Researcher: The target is the VPLPA-CTERM sorting domain-containing protein from Paenirhodobacter sp.

Target sequence: MKSLTAAVVMIGLMSGGAQAATVFADNFDADRTGAKRDFDRFLQFTVSDGTVDYMRQGTYKLSCAGGKGGCVDLDGSTLDAGVMTSTAFALTKGATYTINFDLAGNGRVKSSDSVSFGITGGLFDGAVNAIAWNQLFQTYTYSFVAARTGRESFFIGTEGGDYFGPLLDNVLISESNVPTAAPELPSVPLPATLPLLAGGIAAAGLLRRRKS

Starting minibinder sequence: MTTTFNYIYKGKKPEDRVPIRATLDDDGNSVLMMIVPKSLKGKQAEIMSPFIRKVEDYIKEKSKEDPNSEEVRRARAILSFLYAVREIFRANQ

Predicted starting complex, target first:
């Protein structure tokens, strides 16, 4: 039962009074003792739309982040790269979130890769383009303000198709309850927008007439 | 209209470079992007501080021209967001 690890991730929500809390974390160290091609039994992720490979330090003479543990090759050993989708976590409208993950190049073929990622429900979409094949691990950080409250998941995948995807490690998503300007645009247009613009134009016209 | 601030943090060594970008789109969504080399992992709050000062300085200069301009209003929204993000890193470090 993979849900036991998800309960540990929820500990961050119990940090009452803290300015930041972890809402999801996965270092991919506990998923399996050995590497496995086309692996789909991750403790905290499901794989869809293709395959990924589970990697351990030293697989194909490649390193995982920190030179230890596990990581993920985002393009598995089939023609279609899989999409990794995490177990769900709670987001609060108006709270600020930071997405962190480590990416390295594929380390095997001299071609660049691209990754698409985000938070489900339309809360965030991003991409990392032109990841050099020999790029060592770097931490990619993206922050956003949640536009609504709900349970959502982190997702990530590469364009795929050549068996050699970028390496993923150390997913960490953190929350702050420090208020920011939330994206509060209504789904219904504000009815006063046109009268305000018309009023401004009319006022400017009256001033011009009086000055002449 | 998308408002964008870009910055490259430069640490002591040539490889200690962190590109940072903050955007505000037409719908009021703020996004930060930052790419942190291994050597600077854990220093994100320190890395953000000079970027935040760049935005603060922009607001000061544009406010001399028109403190109520759309440019100033949007930069203030980005600044508030950047403060919240920096606090995440301060709490985690």
């Amino acid at each position: 039962m993979k849900s036991l690890t998800a309960a540990v991730v929820m500990i961050g929500l119990m940090s009452g009074g803290a300015q930041a809390a972890t809402v999801f974390a996965d270092n991919f160290d506990a998923d399996r003792t050995g590497a496995k091609r086309d692996f789909d039994r991750f403790l905290q992720f499901t794989v869809s739309d293709g395959t990924v490979d589970y990697m351990r330090q030293g697989t194909y003479k490649l390193s995982c982040a920190g030179g230890k543990g596990g990581c993920v090759d985002l393009d598995g050993s089939t023609l279609d790269a899989g999409v990794m989708t995490s177990t769900a976590f709670a987001l609060t409208k108006g709270a600020t979130y930071t997405i962190n993950f480590d990416l390295a190049g594929n380390g095997r073929v001299k071609s660049s890769d691209s990754v698409s990622f985000g938070i489900t429900g339309g809360l965030f979409d991003g991409a990392v383009n032109a990841i050099a094949w020999n790029q060592l691990f770097q931490t990619y950080t993206y922050s956003f303000v949640a536009a609504r409250t709900g349970r959502e998941s982190f997702f990530i995948g590469t364009e795929g198709g050549d068996y050699f995807g970028p390496l993923l490690d150390n997913v960490l998503i953190s929350e702050s309850n420090v208020p920011t300007a939330a994206p509060e645009l209504p789904s219904v247009p504000l009815p006063a927008t046109l009268p305000l613009l018309a009023g401004g134009i009319a006022a400017a016209g009256l001033l011009r007439r009086r000055k002449s | 209209m998308t408002t964008t601030f870009n910055y490259i943090y430069k640490g002591k060594k040539p490889e200690d470079r962190v590109p940072i970008r903050a955007t505000l789109d037409d719908d009021g969504n703020s996004v930060l992007m930052m790419i942190v080399p291994k050597s600077l992992k854990g220093k994100q709050a320190e890395i953000m501080s000079p970027f935040i000062r760049k935005v603060e300085d922009y607001i000061k200069e544009k406010s001399k021209e028109d403190p109520n301009s759309e440019e100033v209003r949007r930069a203030r929204a980005i600044l508030s967001f950047l403060y919240a993000v920096r606090e995440i890193f301060r709490a985690n470090q």

Modeller: None of these binders has been made or tested, so every structure and binding effect is a prediction.

Researcher: Are the binder swaps V31A and A84S bad news for binding?

Modeller: Yes, predicted binding falls sharply. On the binder's third strand, Val31 rests against target Phe124, which the shorter alanine only grazes. Ser84, on the binder's second helix, keeps the contact with target Thr96. Lost hydrophobic packing may be responsible, but the pose moves and neither swap is isolated. The starting design remains the running best.

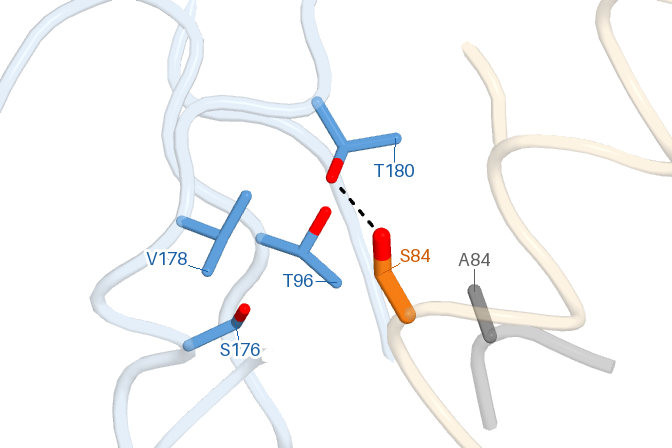
A84S is shown with the old side chain gray, the new one orange, and target Thr96, Ser176, Val178 and Thr180 blue. Here and below, any dashes link polar atoms that lie close in one sampled model; the text follows the consensus of the predictions, so the two can differ.

Researcher: In what direction, if any, would E70D move binding?

Modeller: Steeply downward in the prediction, so it is dropped. Binder Glu70, in the second helix, has no stable target contact, yet the variant cannot be placed reliably. Aspartate suits helices less well, which might matter, but the contacts offer no explanation.

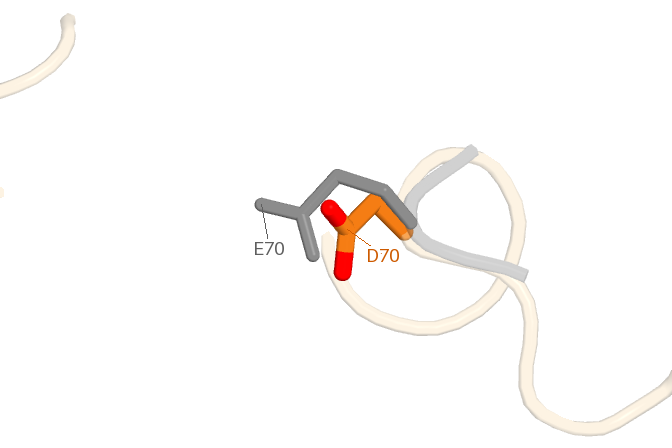
E70D is overlaid on the earlier pose, with no target residue close enough to draw.

Researcher: What are D16E and I35Q likely to do to binding?

Modeller: Likely diminish it greatly, by the prediction, so neither stays. Binder Asp16 is a loop residue without a lasting partner, while Ile35, on the third strand, lies against target Gln138 and Tyr140. The variant's placement is uncertain. Polar glutamine may spoil that packing, though the two effects cannot be separated.

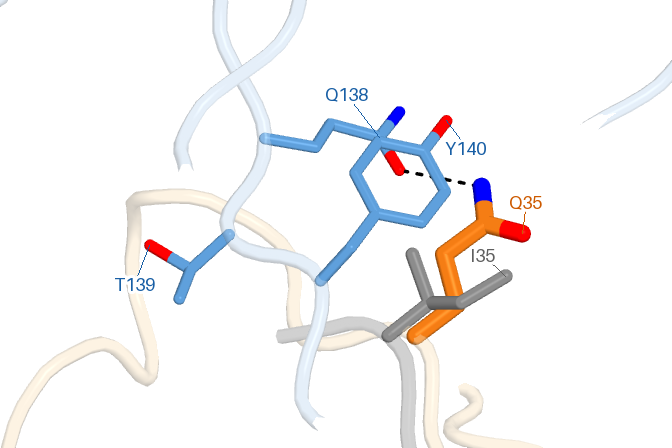
I35Q appears beside target Gln138, Thr139 and Tyr140.

Researcher: May I ask whether D27E with K38Y is bad news?

Modeller: No, it is very good news for predicted binding. Neither binder loop position has a steady contact beforehand, and Glu27 still has none. Tyr38, however, settles against target Ala65, Gly66, Asp102 and Phe137. Its broad ring plausibly supplies the gain, although the swaps come together and the pose shifts, separating binder Ala91 from target Gln19. Both enter the running best.

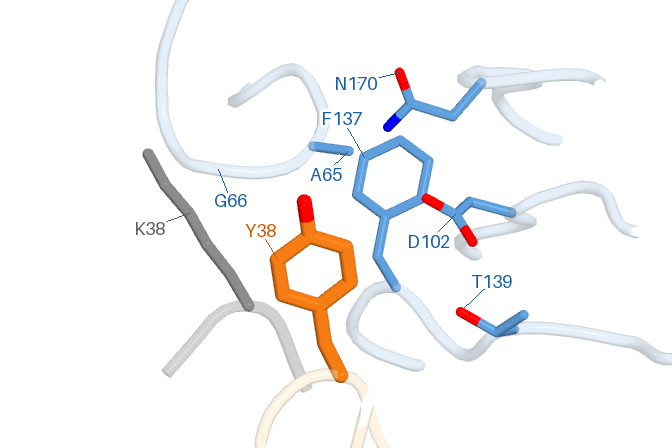
K38Y is shown among target Ala65, Gly66, Asp102 and Phe137.

Researcher: Which way, if any, would M33Q move binding?

Modeller: Far downward, as modelled, so methionine stays. Either side chain at this third-strand position meets target Tyr142, though the binder shifts. Methionine's flexible, nonpolar chain probably suits the aromatic ring better than an amide does.

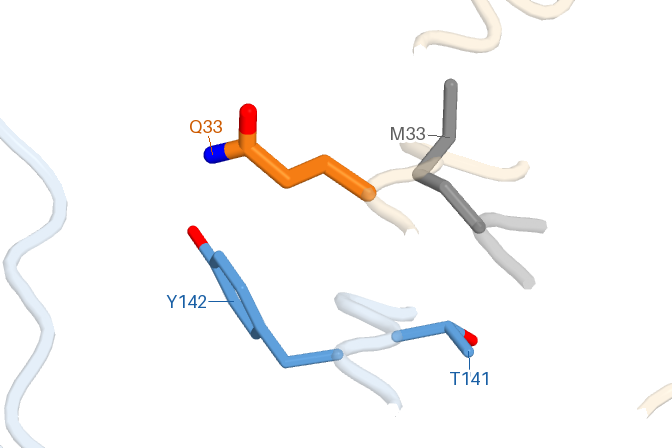
M33Q appears with target Thr141 and Tyr142.

Researcher: What's K54Y likely to do?

Modeller: It is predicted to diminish binding severely and is discarded. Lys54, in the binder's first helix, makes no consistent target contact, and with tyrosine no dependable arrangement emerges. The contacts do not reveal why.

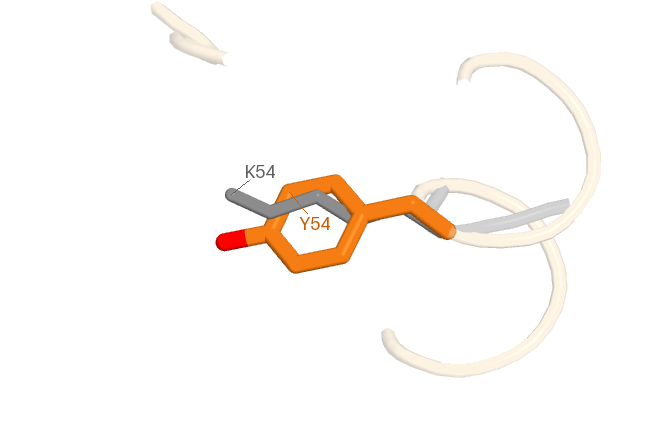
K54Y is laid onto the earlier pose, with no target residue within drawing range.

Researcher: Would M1G with S30F be bad news?

Modeller: No, modelled binding improves, making this the running best. The binder's first residue has no steady partner either way. On the third strand, Ser30 only brushes target Ser143, Phe144 and Val145, whereas Phe30 sits against Val145 in an adjusted pose. That hydrophobic contact is a plausible cause, though M1G could contribute.

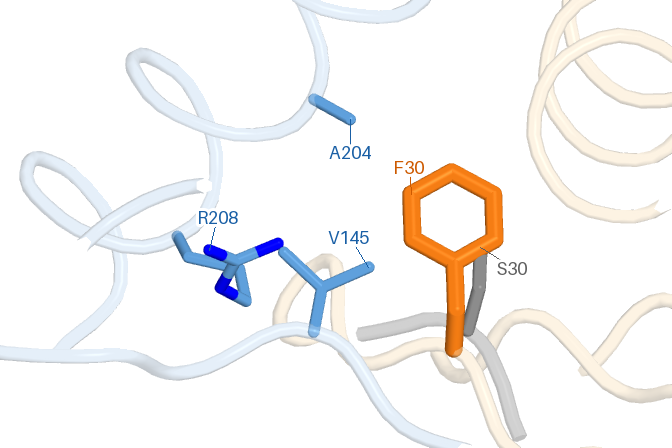
S30F is shown near target Val145, Ala204 and Arg208, with the old binder laid onto the new pose.

Researcher: In what direction would M33Q with E87A move binding?

Modeller: Downward, the prediction says, and neither is kept. Binder Gln33 still meets target Tyr142. In the second helix, Glu87 skims target Gln19 and Ala20, while Ala87 contacts target Ala18. The pose changes, and binder Phe81 reaches target Thr180. Losing methionine may outweigh these additions, given how M33Q fares alone.

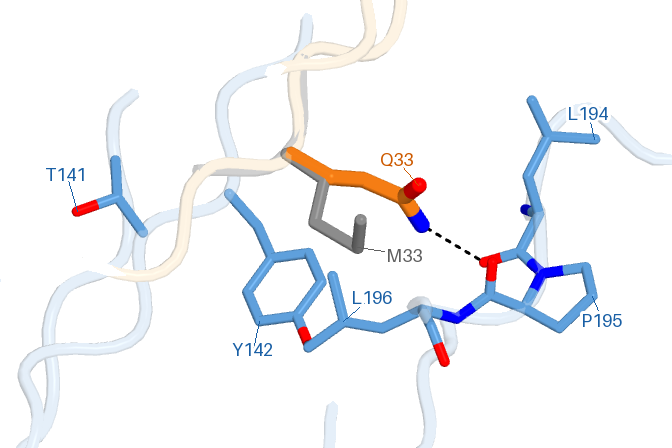
M33Q appears with target Thr141, Tyr142 and Leu194 to Leu196, with the old binder overlaid on the new pose.

Researcher: What are E70D and E87A likely to do together?

Modeller: Likely diminish predicted binding, so the running best stands. Binder Asp70 grazes target Ser187, and Ala87 makes only glancing contacts. As the pose moves, binder Phe30 reaches target Pro183, while binder Ser80 and Ala84 gain hydrogen bonds to target Ala181 and Ser176, respectively. These additions do not explain the decline, but E70D is also unfavorable alone.

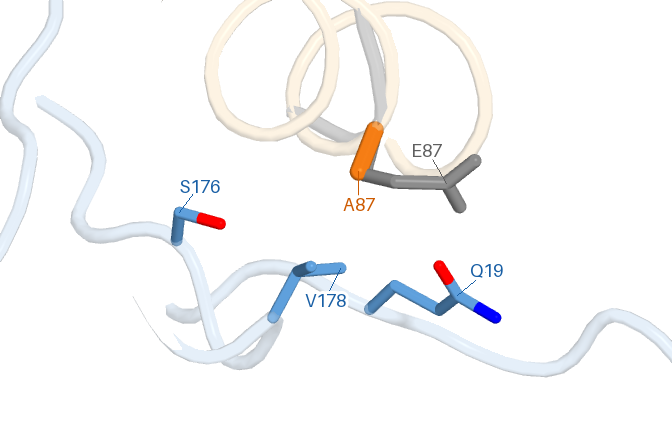
E87A is shown near target Gln19, Ser176 and Val178, with the old binder placed on the new pose.

Researcher: Is K41R bad news for binding?

Modeller: No, neither good nor bad: predicted binding is about the same, and lysine stays. The binder's loop residue Lys41 forms a salt bridge with target Asp102, whereas arginine merely brushes target Thr139. That suggests the bridge is dispensable here.

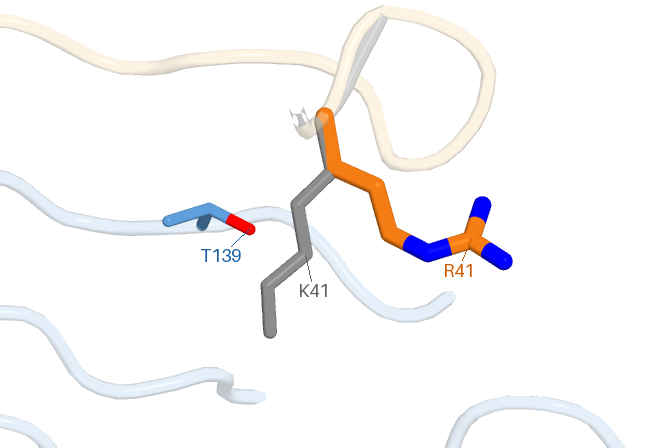
K41R appears beside target Thr139, with the old binder laid onto the new pose.

Researcher: Where, if anywhere, would Y9W move binding?

Modeller: Upward, as computed, so it joins the running best. Neither residue at this first-strand position holds a target contact. The pose shifts, however: binder Tyr38 gains a backbone hydrogen bond with target Phe137, and binder Phe89 meets target Asn100. The larger ring may act indirectly by changing how the binder sits.

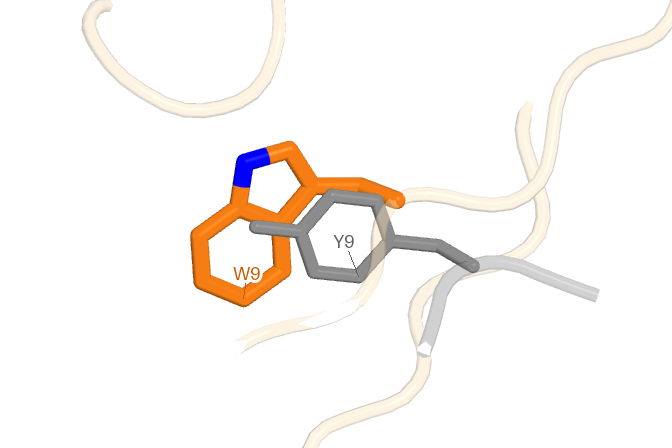
Y9W is shown with no target residue near enough to include.

Researcher: What's R73S likely to do to binding?

Modeller: A large drop is expected, so it is set aside. Arg73, in the binder's second helix, lightly touches target Glu184, while serine has no regular partner. Attraction between opposite charges may be lost, though so faint a contact hardly explains the size of the effect.

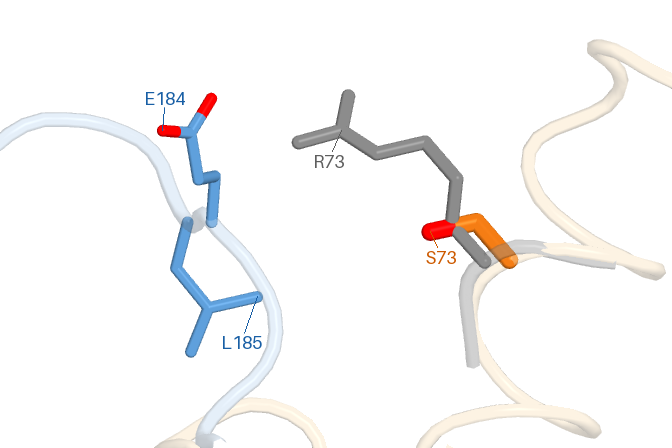
R73S appears with target Glu184 and Leu185.

Researcher: And is R73Y bad news?

Modeller: Yes, very bad for predicted binding, and it is not kept. Arginine's light contact with target Glu184 gives way to a complex with no reliable placement. Bulk alone apparently cannot replace arginine.

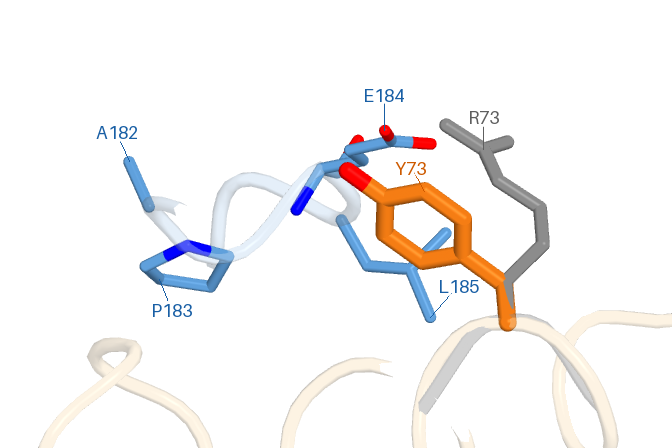
R73Y is overlaid on the earlier pose beside target Ala182, Pro183, Glu184 and Leu185.

Researcher: In what direction would R73V move binding?

Modeller: Sharply downward in the model, so arginine stays. Valine has no persistent target contact, and the binder shifts. Small polar, aromatic and branched replacements all remove the positive charge and long flexible chain, and all favor helices less. Any of these differences could matter.

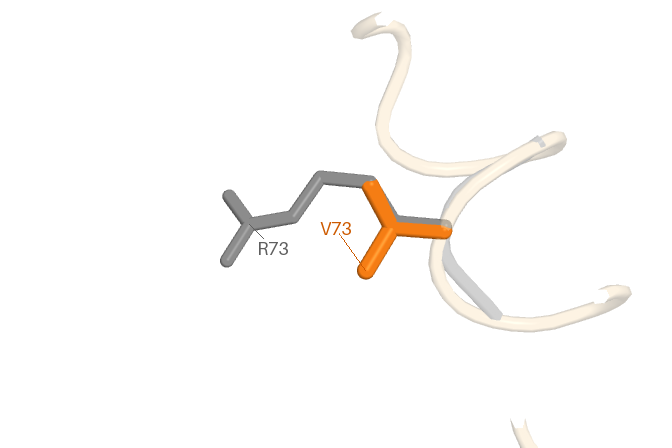
R73V is shown with the old binder on the new pose and no target residue close enough to draw.

Researcher: What are M33L and A84K likely to do?

Modeller: Likely diminish binding, according to the prediction, so neither is carried forward. Binder Leu33 still meets target Tyr142 and binder Lys84 still meets target Thr96, but the pose moves and binder Phe89 loses target Thr98. Either leucine's branching or lysine's size and charge could disturb the fit.

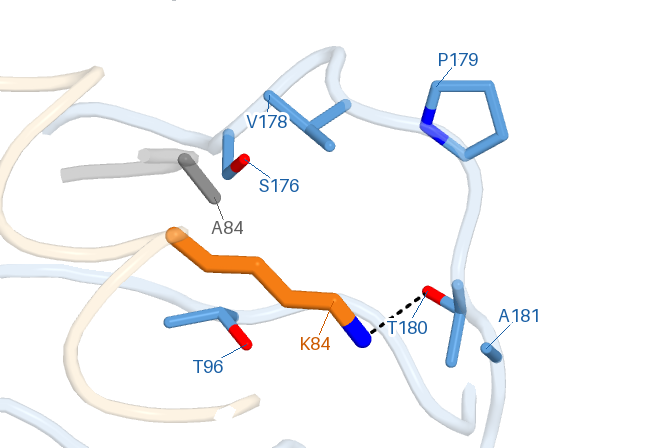
A84K appears among target Thr96, Ser176 and Val178 to Ala181.

Researcher: Which design is best overall?

Modeller: The one carrying M1G, Y9W, D27E, S30F and K38Y. It is predicted to bind far better than the start, and its interface is modelled with confidence.

Final sequence: GTTTFNYIWKGKKPEDRVPIRATLDDEGNFVLMMIVPYSLKGKQAEIMSPFIRKVEDYIKEKSKEDPNSEEVRRARAILSFLYAVREIFRANQ

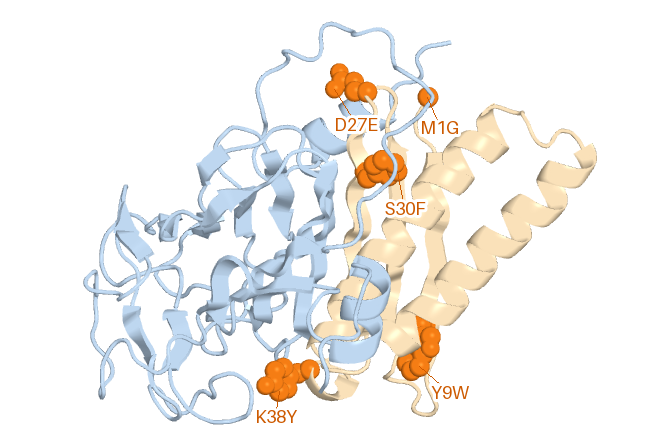
The whole final complex shows the target in pale blue, the binder in pale orange, and side chains that differ from the start as orange spheres.

Researcher: What does this target want from a binder?

Modeller: The predictions favor a strand paired with the target's own, with backbone hydrogen bonds from binder Leu32, Met34 and Val36 to target Ser143, Thr141 and Thr139. Nonpolar side chains cover the neighboring rings: binder Val31, Met33 and Ile35 meet target Phe124, Tyr142 and Tyr140. Aromatics at both ends appear useful, with binder Phe30 against target Val145 and Pro183, and binder Tyr38 against the patch around target Phe137.

The binder's second helix adds a largely hydrophobic face. Its Phe81, Ala84, Val85, Ile88 and Phe89 cover the surface around target Thr96, Thr98 and Ser143, and its Asn92 hydrogen-bonds to target Ser174. Outside that core, the predictions favor binder Trp9 and Arg73, and accept lysine or arginine at 41.

They disfavor glutamine at binder position 33, tyrosine at 54 and aspartate at 70. Shrinking Val31, making Ile35 polar and replacing Ala84 also look risky, though that evidence comes only from paired swaps.